# Fitting a minibinder to the helices of FlgN

A helical protein surface that mixes oily side chains with charged ones poses a double problem: a partner must cover the nonpolar patches without burying charges unpaired. Here the target was the flagellar protein FlgN from Desulfovibrio, and the binder was a 74-residue miniprotein. All structures were predicted, and all effects on binding were computed from them rather than measured.

Target sequence: MESRIQENLSRQQRALVLLAELLDEEFSYLKSGKPQDVSRIEISIQELLRQLAMERVSLRSQVQSIVPGAKRVREILDSVPVEEGDALRDLLLKLDGLEQLCARQAAKNQNLVLALFDQSRKLLNFLQEKIQPKGTAYSAKGRMARASNAPTLVSGRL

Starting binder: MSKKSFFDDDDDYLAKRAIAVALAILAMAIRQTTDPEKLKKLVELFDSLEKAEKSGDKGFSPEVIKEFQKFAFE

Structure prediction before any mutation:
């Protein structure tokens, strides 16, 4: 019923729908400070991006099998049956919309990631100075003494 | 619309995105951690990833990735 190119584009469409949902969830978890959930979602996002990349490589091969030298589906629309060409045009339009939606959400997520990093920079610099002293003569002496006092917190748990 | 942003430069883009998200995750975890020993390790890992990100090092250590994975799933 569907051609191999139609099946490829349909798989990409389904992957992009899921990707948009995962990007929305990632944004929510970033905003609510849920690092374990962000990590789990990001693994799934990376797998979908790999799947999309593989489908695009396969698609290029399929396009060239119809018209040697063609690189894009749009270049073979006049070389397939009319009904198939119409279905391909429809799928291409839907894919373009989904790709734009995902790219916009991914940009929002990236901006939030950078803001969280910047917001935390002063705290992180302070903690790095306290935990990883860079000093030579006097810093080693002072920092070692403070490190020795850390076990008191652990014993308090019991 | 920037075509290279999300879909086009897969190898380099995916690596940079993974580092950026890992830094955000670590920043959030550091703010929520009360265990001094875990805090020290998280700060050390954050410092390593930040240096790799700033240097543009395409192949930051697989060891650092493995440490992040342990944290993310424990």
């Amino acid at each position: 019923m569907e051609s191999r190119i139609q099946e490829n584009l349909s798989r990409q469409q389904r992957a992009l729908v899921l990707l948009a949902e995962l990007l929305d969830e990632e944004f929510s978890y970033l905003k609510s400070g849920k690092p374990q959930d962000v990590s789990r979602i990001e693994i799934s996002i990376q797998e979908l991006l790999r799947q999309l990349a593989m489908e695009r490589v396969s698609l290029r091969s399929q396009v060239q099998s119809i018209v040697p030298g063609a690189k894009r589906v749009r270049e073979i629309l006049d070389s397939v049956p009319v009904e198939e060409g119409d279905a391909l045009r429809d799928l291409l339009l839907k894919l373009d919309g989904l790709e734009q939606l995902c790219a916009r959400q991914a940009a929002k997520n990236q901006n939030l990631v950078l803001a969280l990093f910047d917001q935390s920079r002063k705290l992180l610099n302070f903690l790095q100075e306290k935990i990883q002293p860079k000093g030579t003569a006097y810093s080693a002496k002072g920092r070692m003494a403070r490190a020795s006092n850390a076990p008191t917190l652990v014993s308090g748990r019991l | 619309m920037s075509k290279k942003s999300f879909f086009d430069d897969d190898d380099d883009y995916l690596a940079k995105r993974a580092i950026a998200v890992a830094l955000a995750i670590l920043a959030m975890a550091i703010r929520q951690t009360t265990d001094p020993e875990k805090l020290k390790k998280l700060v050390e890992l954050f410092d390593s990833l930040e240096k790799a990100e700033k240097s543009g090092d395409k192949g930051f250590s697989p060891e650092v990735i493995k440490e992040f994975q342990k944290f993310a799933f424990e």

Each step was made on the current lead, the best design up to then, and compared with it. Replacements are always in the binder.

## R to F at position 17, P to M at position 36

Binder R17, in helix 1, formed salt bridges with target E26 and E42, while P36, in helix 2, had no steady contact. The model expected binding to fall, and the starting design remained the lead. The variant could not be placed with confidence. Phenylalanine cannot pair with carboxylates, a plausible cause, although position 36 may have contributed.

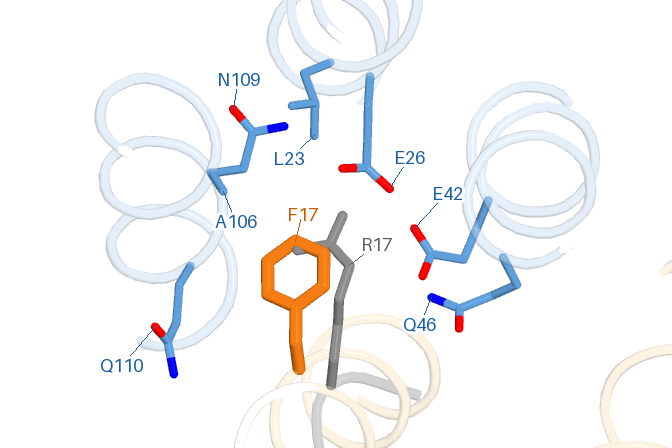
R to F at position 17 near target E26 and E42, with the old side chain gray, the new one orange and target residues blue. Here and below, any dashes link polar atoms that lie close in one sampled model; the text goes by what most predictions agree on, which may be fewer bonds.

## F to M at position 6, R to Q at position 17

Binder F6, in the N-terminal loop, lay against target L19, L23, L49, C102 and A106; R17 held its two salt bridges. For this binder, the pair was predicted to hinder binding and was dropped. Again no reliable complex emerged. Both replacements tried at position 17 removed its charge, which suggests that the charge mattered.

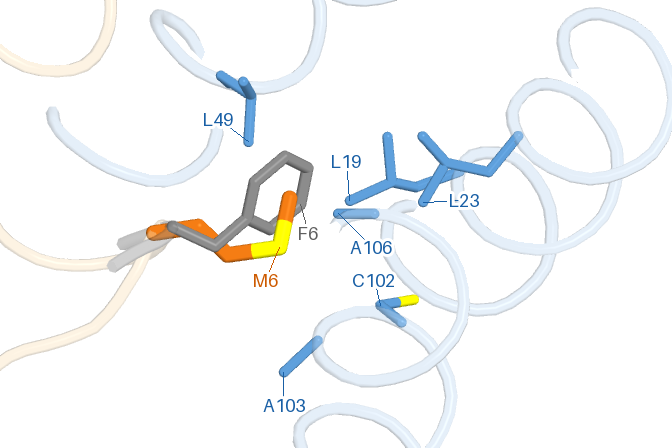
F to M at position 6, with target L19, L23, L49, C102 and A106.

## L to M at position 14, K to Q at position 40

Binder L14, in helix 1, touched target L49, and K40, in helix 2, had no lasting partner. For binding to the target, the pair was computed to be harmful and was discarded. The binder's placement was uncertain, leaving no contacts to explain the result.

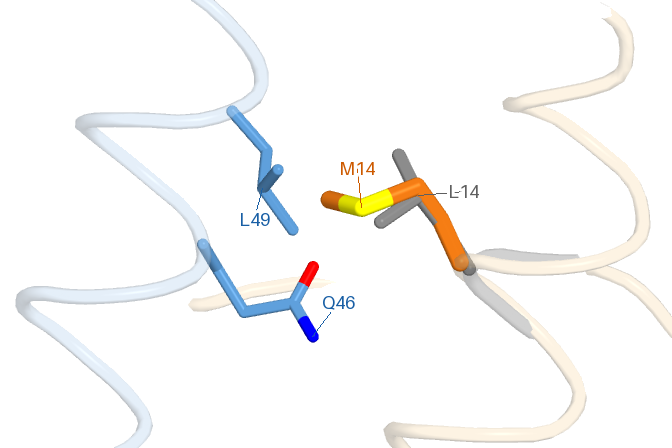
L to M at position 14, with target Q46 and L49.

## Q to L at position 32, L to I at position 39

Binder Q32, in helix 1, hydrogen-bonded to the backbone of target G33, while L39, in helix 2, grazed target L127. The model expected weaker binding, so the lead stood. No dependable arrangement was found. A leucine side chain cannot make that hydrogen bond, which may account for the decline.

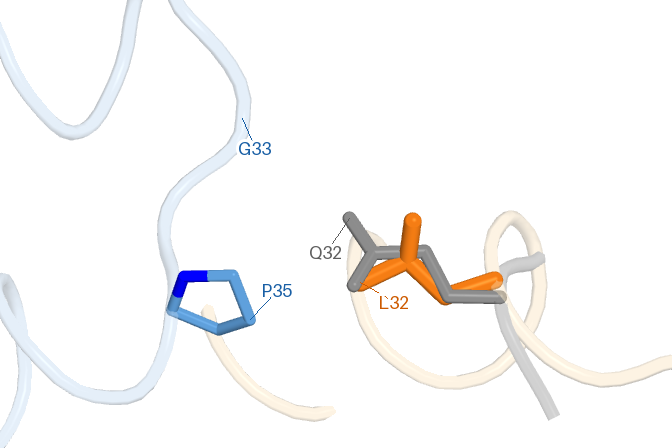
Q to L at position 32, with target G33 and P35.

## F to K at position 6, M to L at position 28

Binder F6 occupied its nonpolar patch, and M28, in helix 1, rested on target G33, P35 and V38. These replacements were predicted to hinder binding and were not kept. The complex was too uncertain to read, but a lysine charge among the target's leucines would probably be costly.

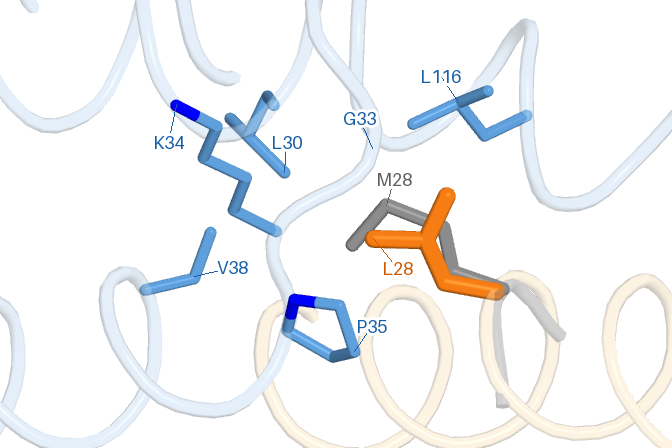
M to L at position 28, with target G33, P35 and V38.

## V to T at position 21, E to Y at position 53

Binder V21, in helix 1, touched target E42; E53, in helix 2, had no steady contact. The pair was computed to be highly beneficial and became the current lead. The binder shifted, with T21 still against target E42 and Y53 now on target F117. Binder A24 reached target L116 and binder F46 reached target S120 and R121, while binder F7 and L14 left target L49. An aromatic partner for F117 and a hydroxyl beside E42 could each have helped.

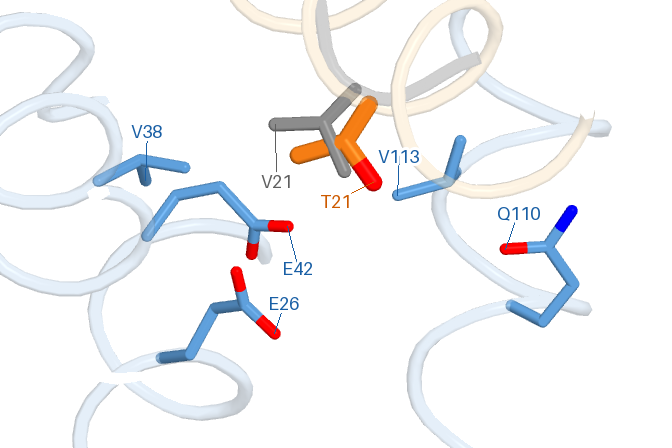
V to T at position 21, with target E26, V38 and E42.

## A to N at position 15, S to I at position 48

Neither binder A15, in helix 1, nor S48, in helix 2, engaged the target consistently. The model expected binding to hold, and the lead was unchanged. The new side chains also lacked steady partners, probably explaining the indifference despite small contact gains elsewhere.

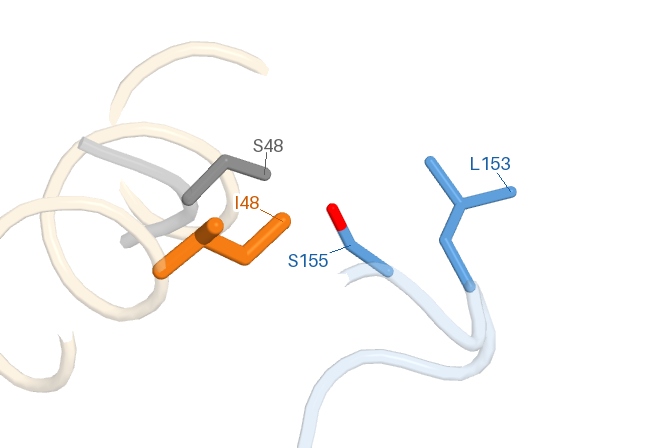
S to I at position 48, with target L153 and S155.

## F to M at position 6, F to L at position 73

Binder F6 touched target L19, L23, L49 and A106, and F73, in helix 3, touched target P35, Q36 and S39. The pair was predicted to help binding and was carried forward. M6 kept only target L49 and A106, and L73 kept target P35 and Q36. However, binder L14 regained target L49, and binder Y53 hydrogen-bonded to target Q110. Slimmer nonpolar side chains may have let the binder settle better. Methionine's earlier showing at position 6 could thus have reflected the accompanying loss of R17, or the different lead.

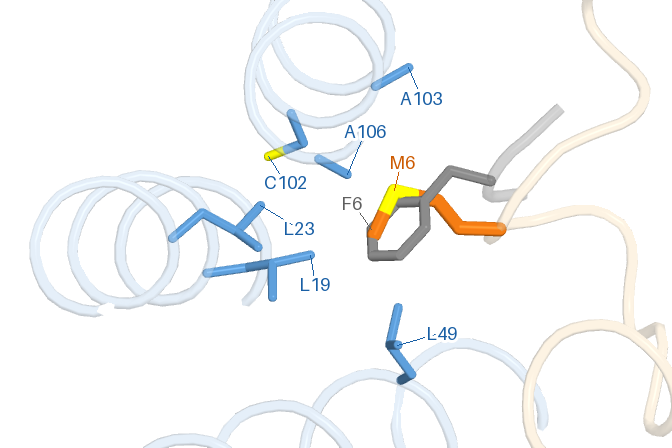
F to M at position 6, with target L19, L23, L49 and A106.

## A to T at position 20, L to A at position 23, I to V at position 25

In binder helix 1, A20 brushed target Q110 and V113, L23 touched target F117, and I25 met target V38 and S39. The trio was computed to be beneficial and became the lead. All three positions kept their partners, and T20 also grazed target F117. Binder T21 gained a hydrogen bond to target E42, binder L14 a backbone hydrogen bond with target Q46, and binder R17 a contact with target I45. Less bulk at 23 and 25 perhaps let the helix seat more closely.

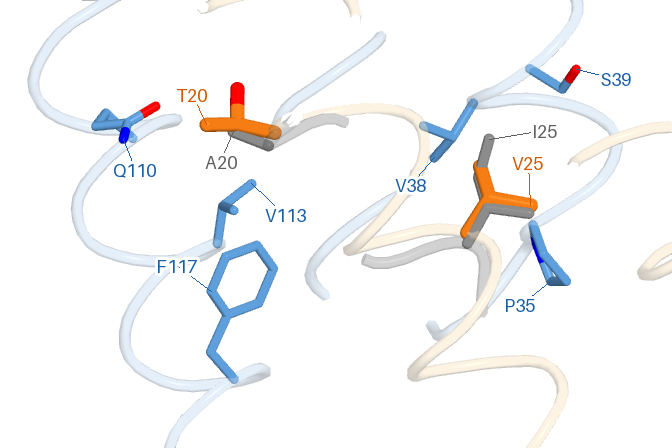
I to V at position 25 and A to T at position 20, with target V38, S39, Q110, V113 and F117.

## K to Y at position 4, E to S at position 50

Binder K4, in the loop, had no regular partner, whereas E50, in helix 2, formed a salt bridge with target R121. The model expected binding to stay about level, and the pair was not adopted. Y4 lay across target E99, Q100 and A103, but S50 lost its hold on the target. Gain and loss may have cancelled.

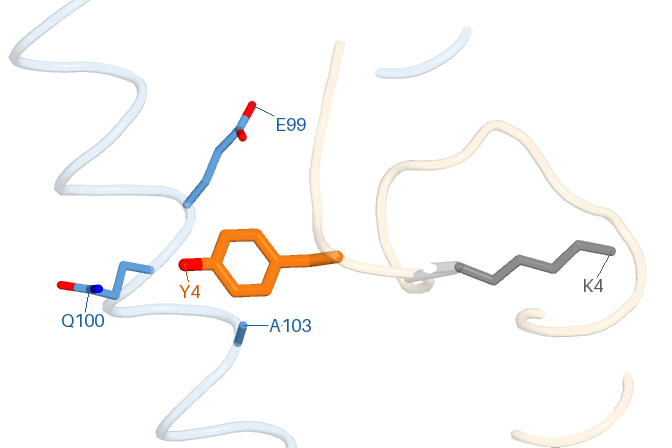
K to Y at position 4, with target E99, Q100 and A103 and the old binder overlaid on the new placement.

## K to D at position 54, K to Q at position 66

Binder K54, in helix 2, and K66, in helix 3, both lacked steady contacts in the current lead. The pair was predicted to hinder binding severely and was rejected. Yet D54 formed a salt bridge with target R121, and Q66 remained free. The contacts did not explain the decline; an added salt bridge was no guarantee of improvement.

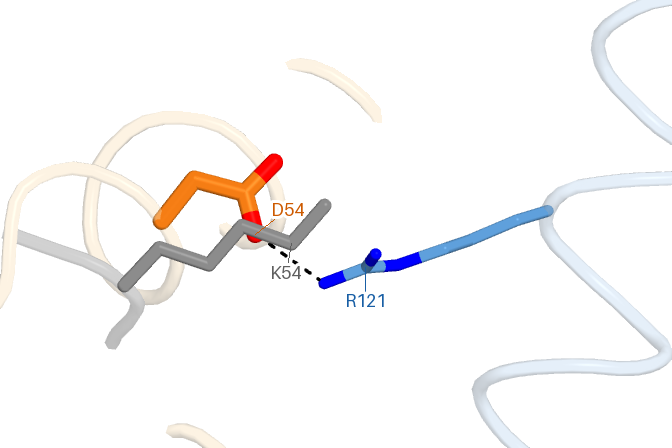
K to D at position 54, with target R121.

## K to Y at position 4, M to I at position 28

Binder K4 was still unengaged, and M28 touched target G33, K34, P35 and V38. The pair was computed to be beneficial and became the lead. Y4 again covered target E99, Q100 and A103, this time with binder E50 retained. I28 met target G33, P35 and L116, and binder A27 gained a backbone hydrogen bond with target S120. The added tyrosine surface and the repositioned contact at 28 may both have contributed.

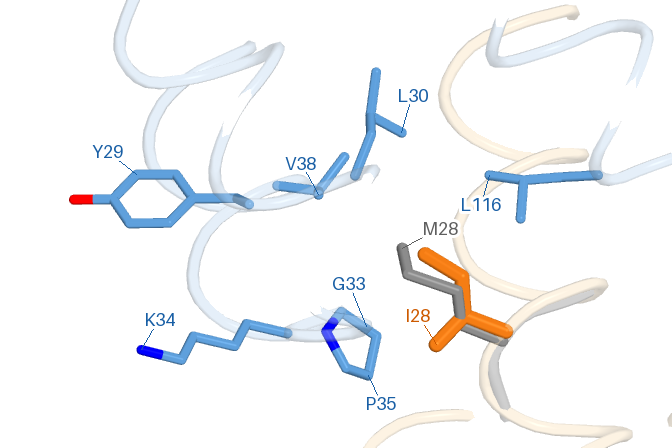
M to I at position 28, with target G33, K34, P35, V38 and L116.

## L to D at position 14, V to Y at position 43

Binder L14 lay against target Q46 and L49, and V43, in helix 2, against target L124. The model expected binding to fall sharply, so the lead stayed. Y43 still touched target L124, but D14 disengaged. Binder D9, Y13 and R17 lost target R60, L49 and I45, respectively. A carboxylate facing a leucine probably loosened this stretch, though the bulkier tyrosine could share responsibility.

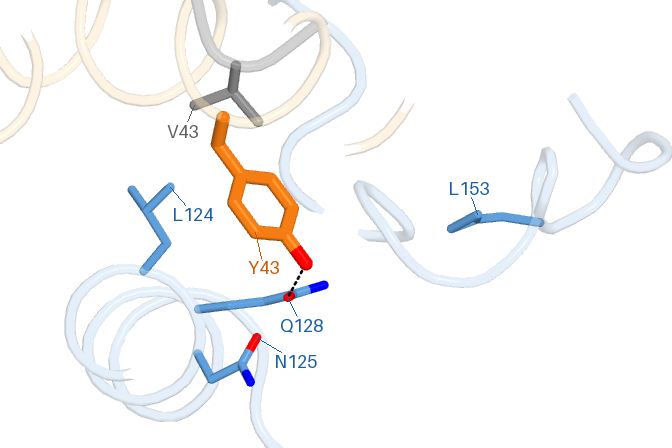
V to Y at position 43, with target L124, N125 and Q128.

## D to K at position 47, E to S at position 50

Binder D47 and E50, both in helix 2, formed salt bridges with target R121. The replacements were predicted to hinder binding greatly and were dropped. K47 only skimmed target L124 and Q128, while S50 touched target F117. Removing both acids and placing a positive charge near the arginine was the likely cause.

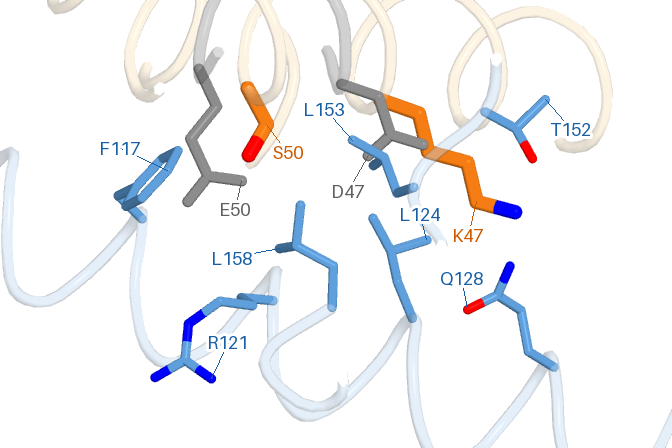
D to K at position 47 and E to S at position 50, with target F117, R121, L124 and Q128.

## D to K at position 11, D to K at position 47, E to S at position 50

Binder D11, in helix 1, had no steady contact, while D47 and E50 paired with target R121. This combination was computed to be very harmful and was set aside. K11 found no partner, and both bridges vanished again. A new hydrogen bond between binder T20 and target Q110 evidently did not compensate.

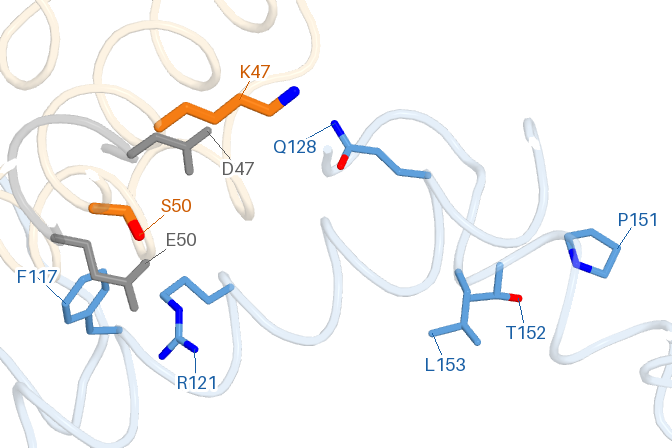
D to K at position 47 and E to S at position 50, with target F117, R121 and Q128.

## E to S at position 50, Q to L at position 69

Binder E50 paired with target R121, and Q69, in helix 3, hydrogen-bonded to target S39. The model expected binding to fall, and the lead was retained. S50 touched target F117, while L69 merely brushed target S39. Losing both polar links probably outweighed the contacts gained by binder T20.

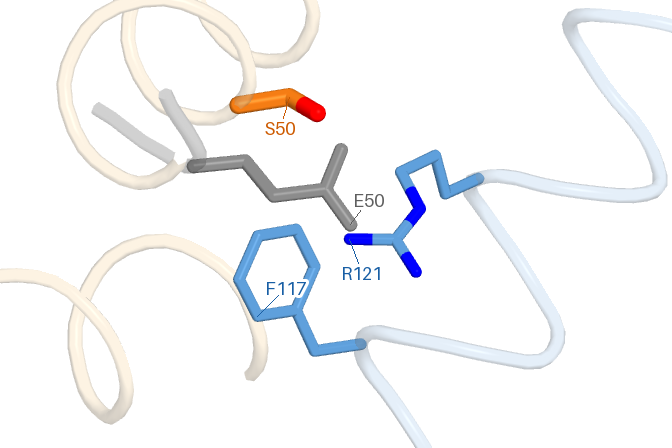
E to S at position 50, with target F117 and R121.

## The resulting design

The best design was the lead obtained with K to Y at position 4 and M to I at position 28. It also carried M6, T20, T21, A23, V25, Y53 and L73. Its interface was modelled with confidence, and its predicted binding was far better than at the start.

Final binder: MSKYSMFDDDDDYLAKRAITTAAAVLAIAIRQTTDPEKLKKLVELFDSLEKAYKSGDKGFSPEVIKEFQKFALE

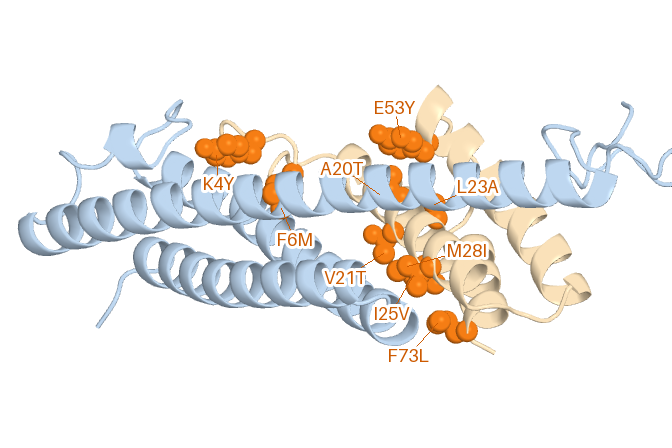
The final complex, with the target pale blue, the binder pale orange and side chains that differ from the start as orange spheres.

## What the predictions favored at this site

Because replacements always came in groups, individual preferences remain inferences. In the binder's loop, the predictions favored Y4 over target E99, Q100 and A103, with nonpolar M6 and F7 filling the patch around target L19, L49, C102 and A106.

Along helix 1, they favored leucine at 14 against target L49, arginine at 17 between target E26 and E42, and a threonine hydroxyl at 21 for target E42. Compact nonpolar side chains suited positions 23, 25 and 28, and glutamine at 32 reached the target G33 backbone.

In helix 2, they favored acids at 47 and 50 for target R121, phenylalanine at 46 on target F117, and tyrosine at 53 beside target Q110 and L114. Helix 3 supplied Q69 for target S39 and L73 for target P35 and Q36.

The predictions argued against charges at the nonpolar positions 6 and 14, neutralizing position 17, stripping the acids from around target R121, and trading the glutamines at 32 or 69 for leucine.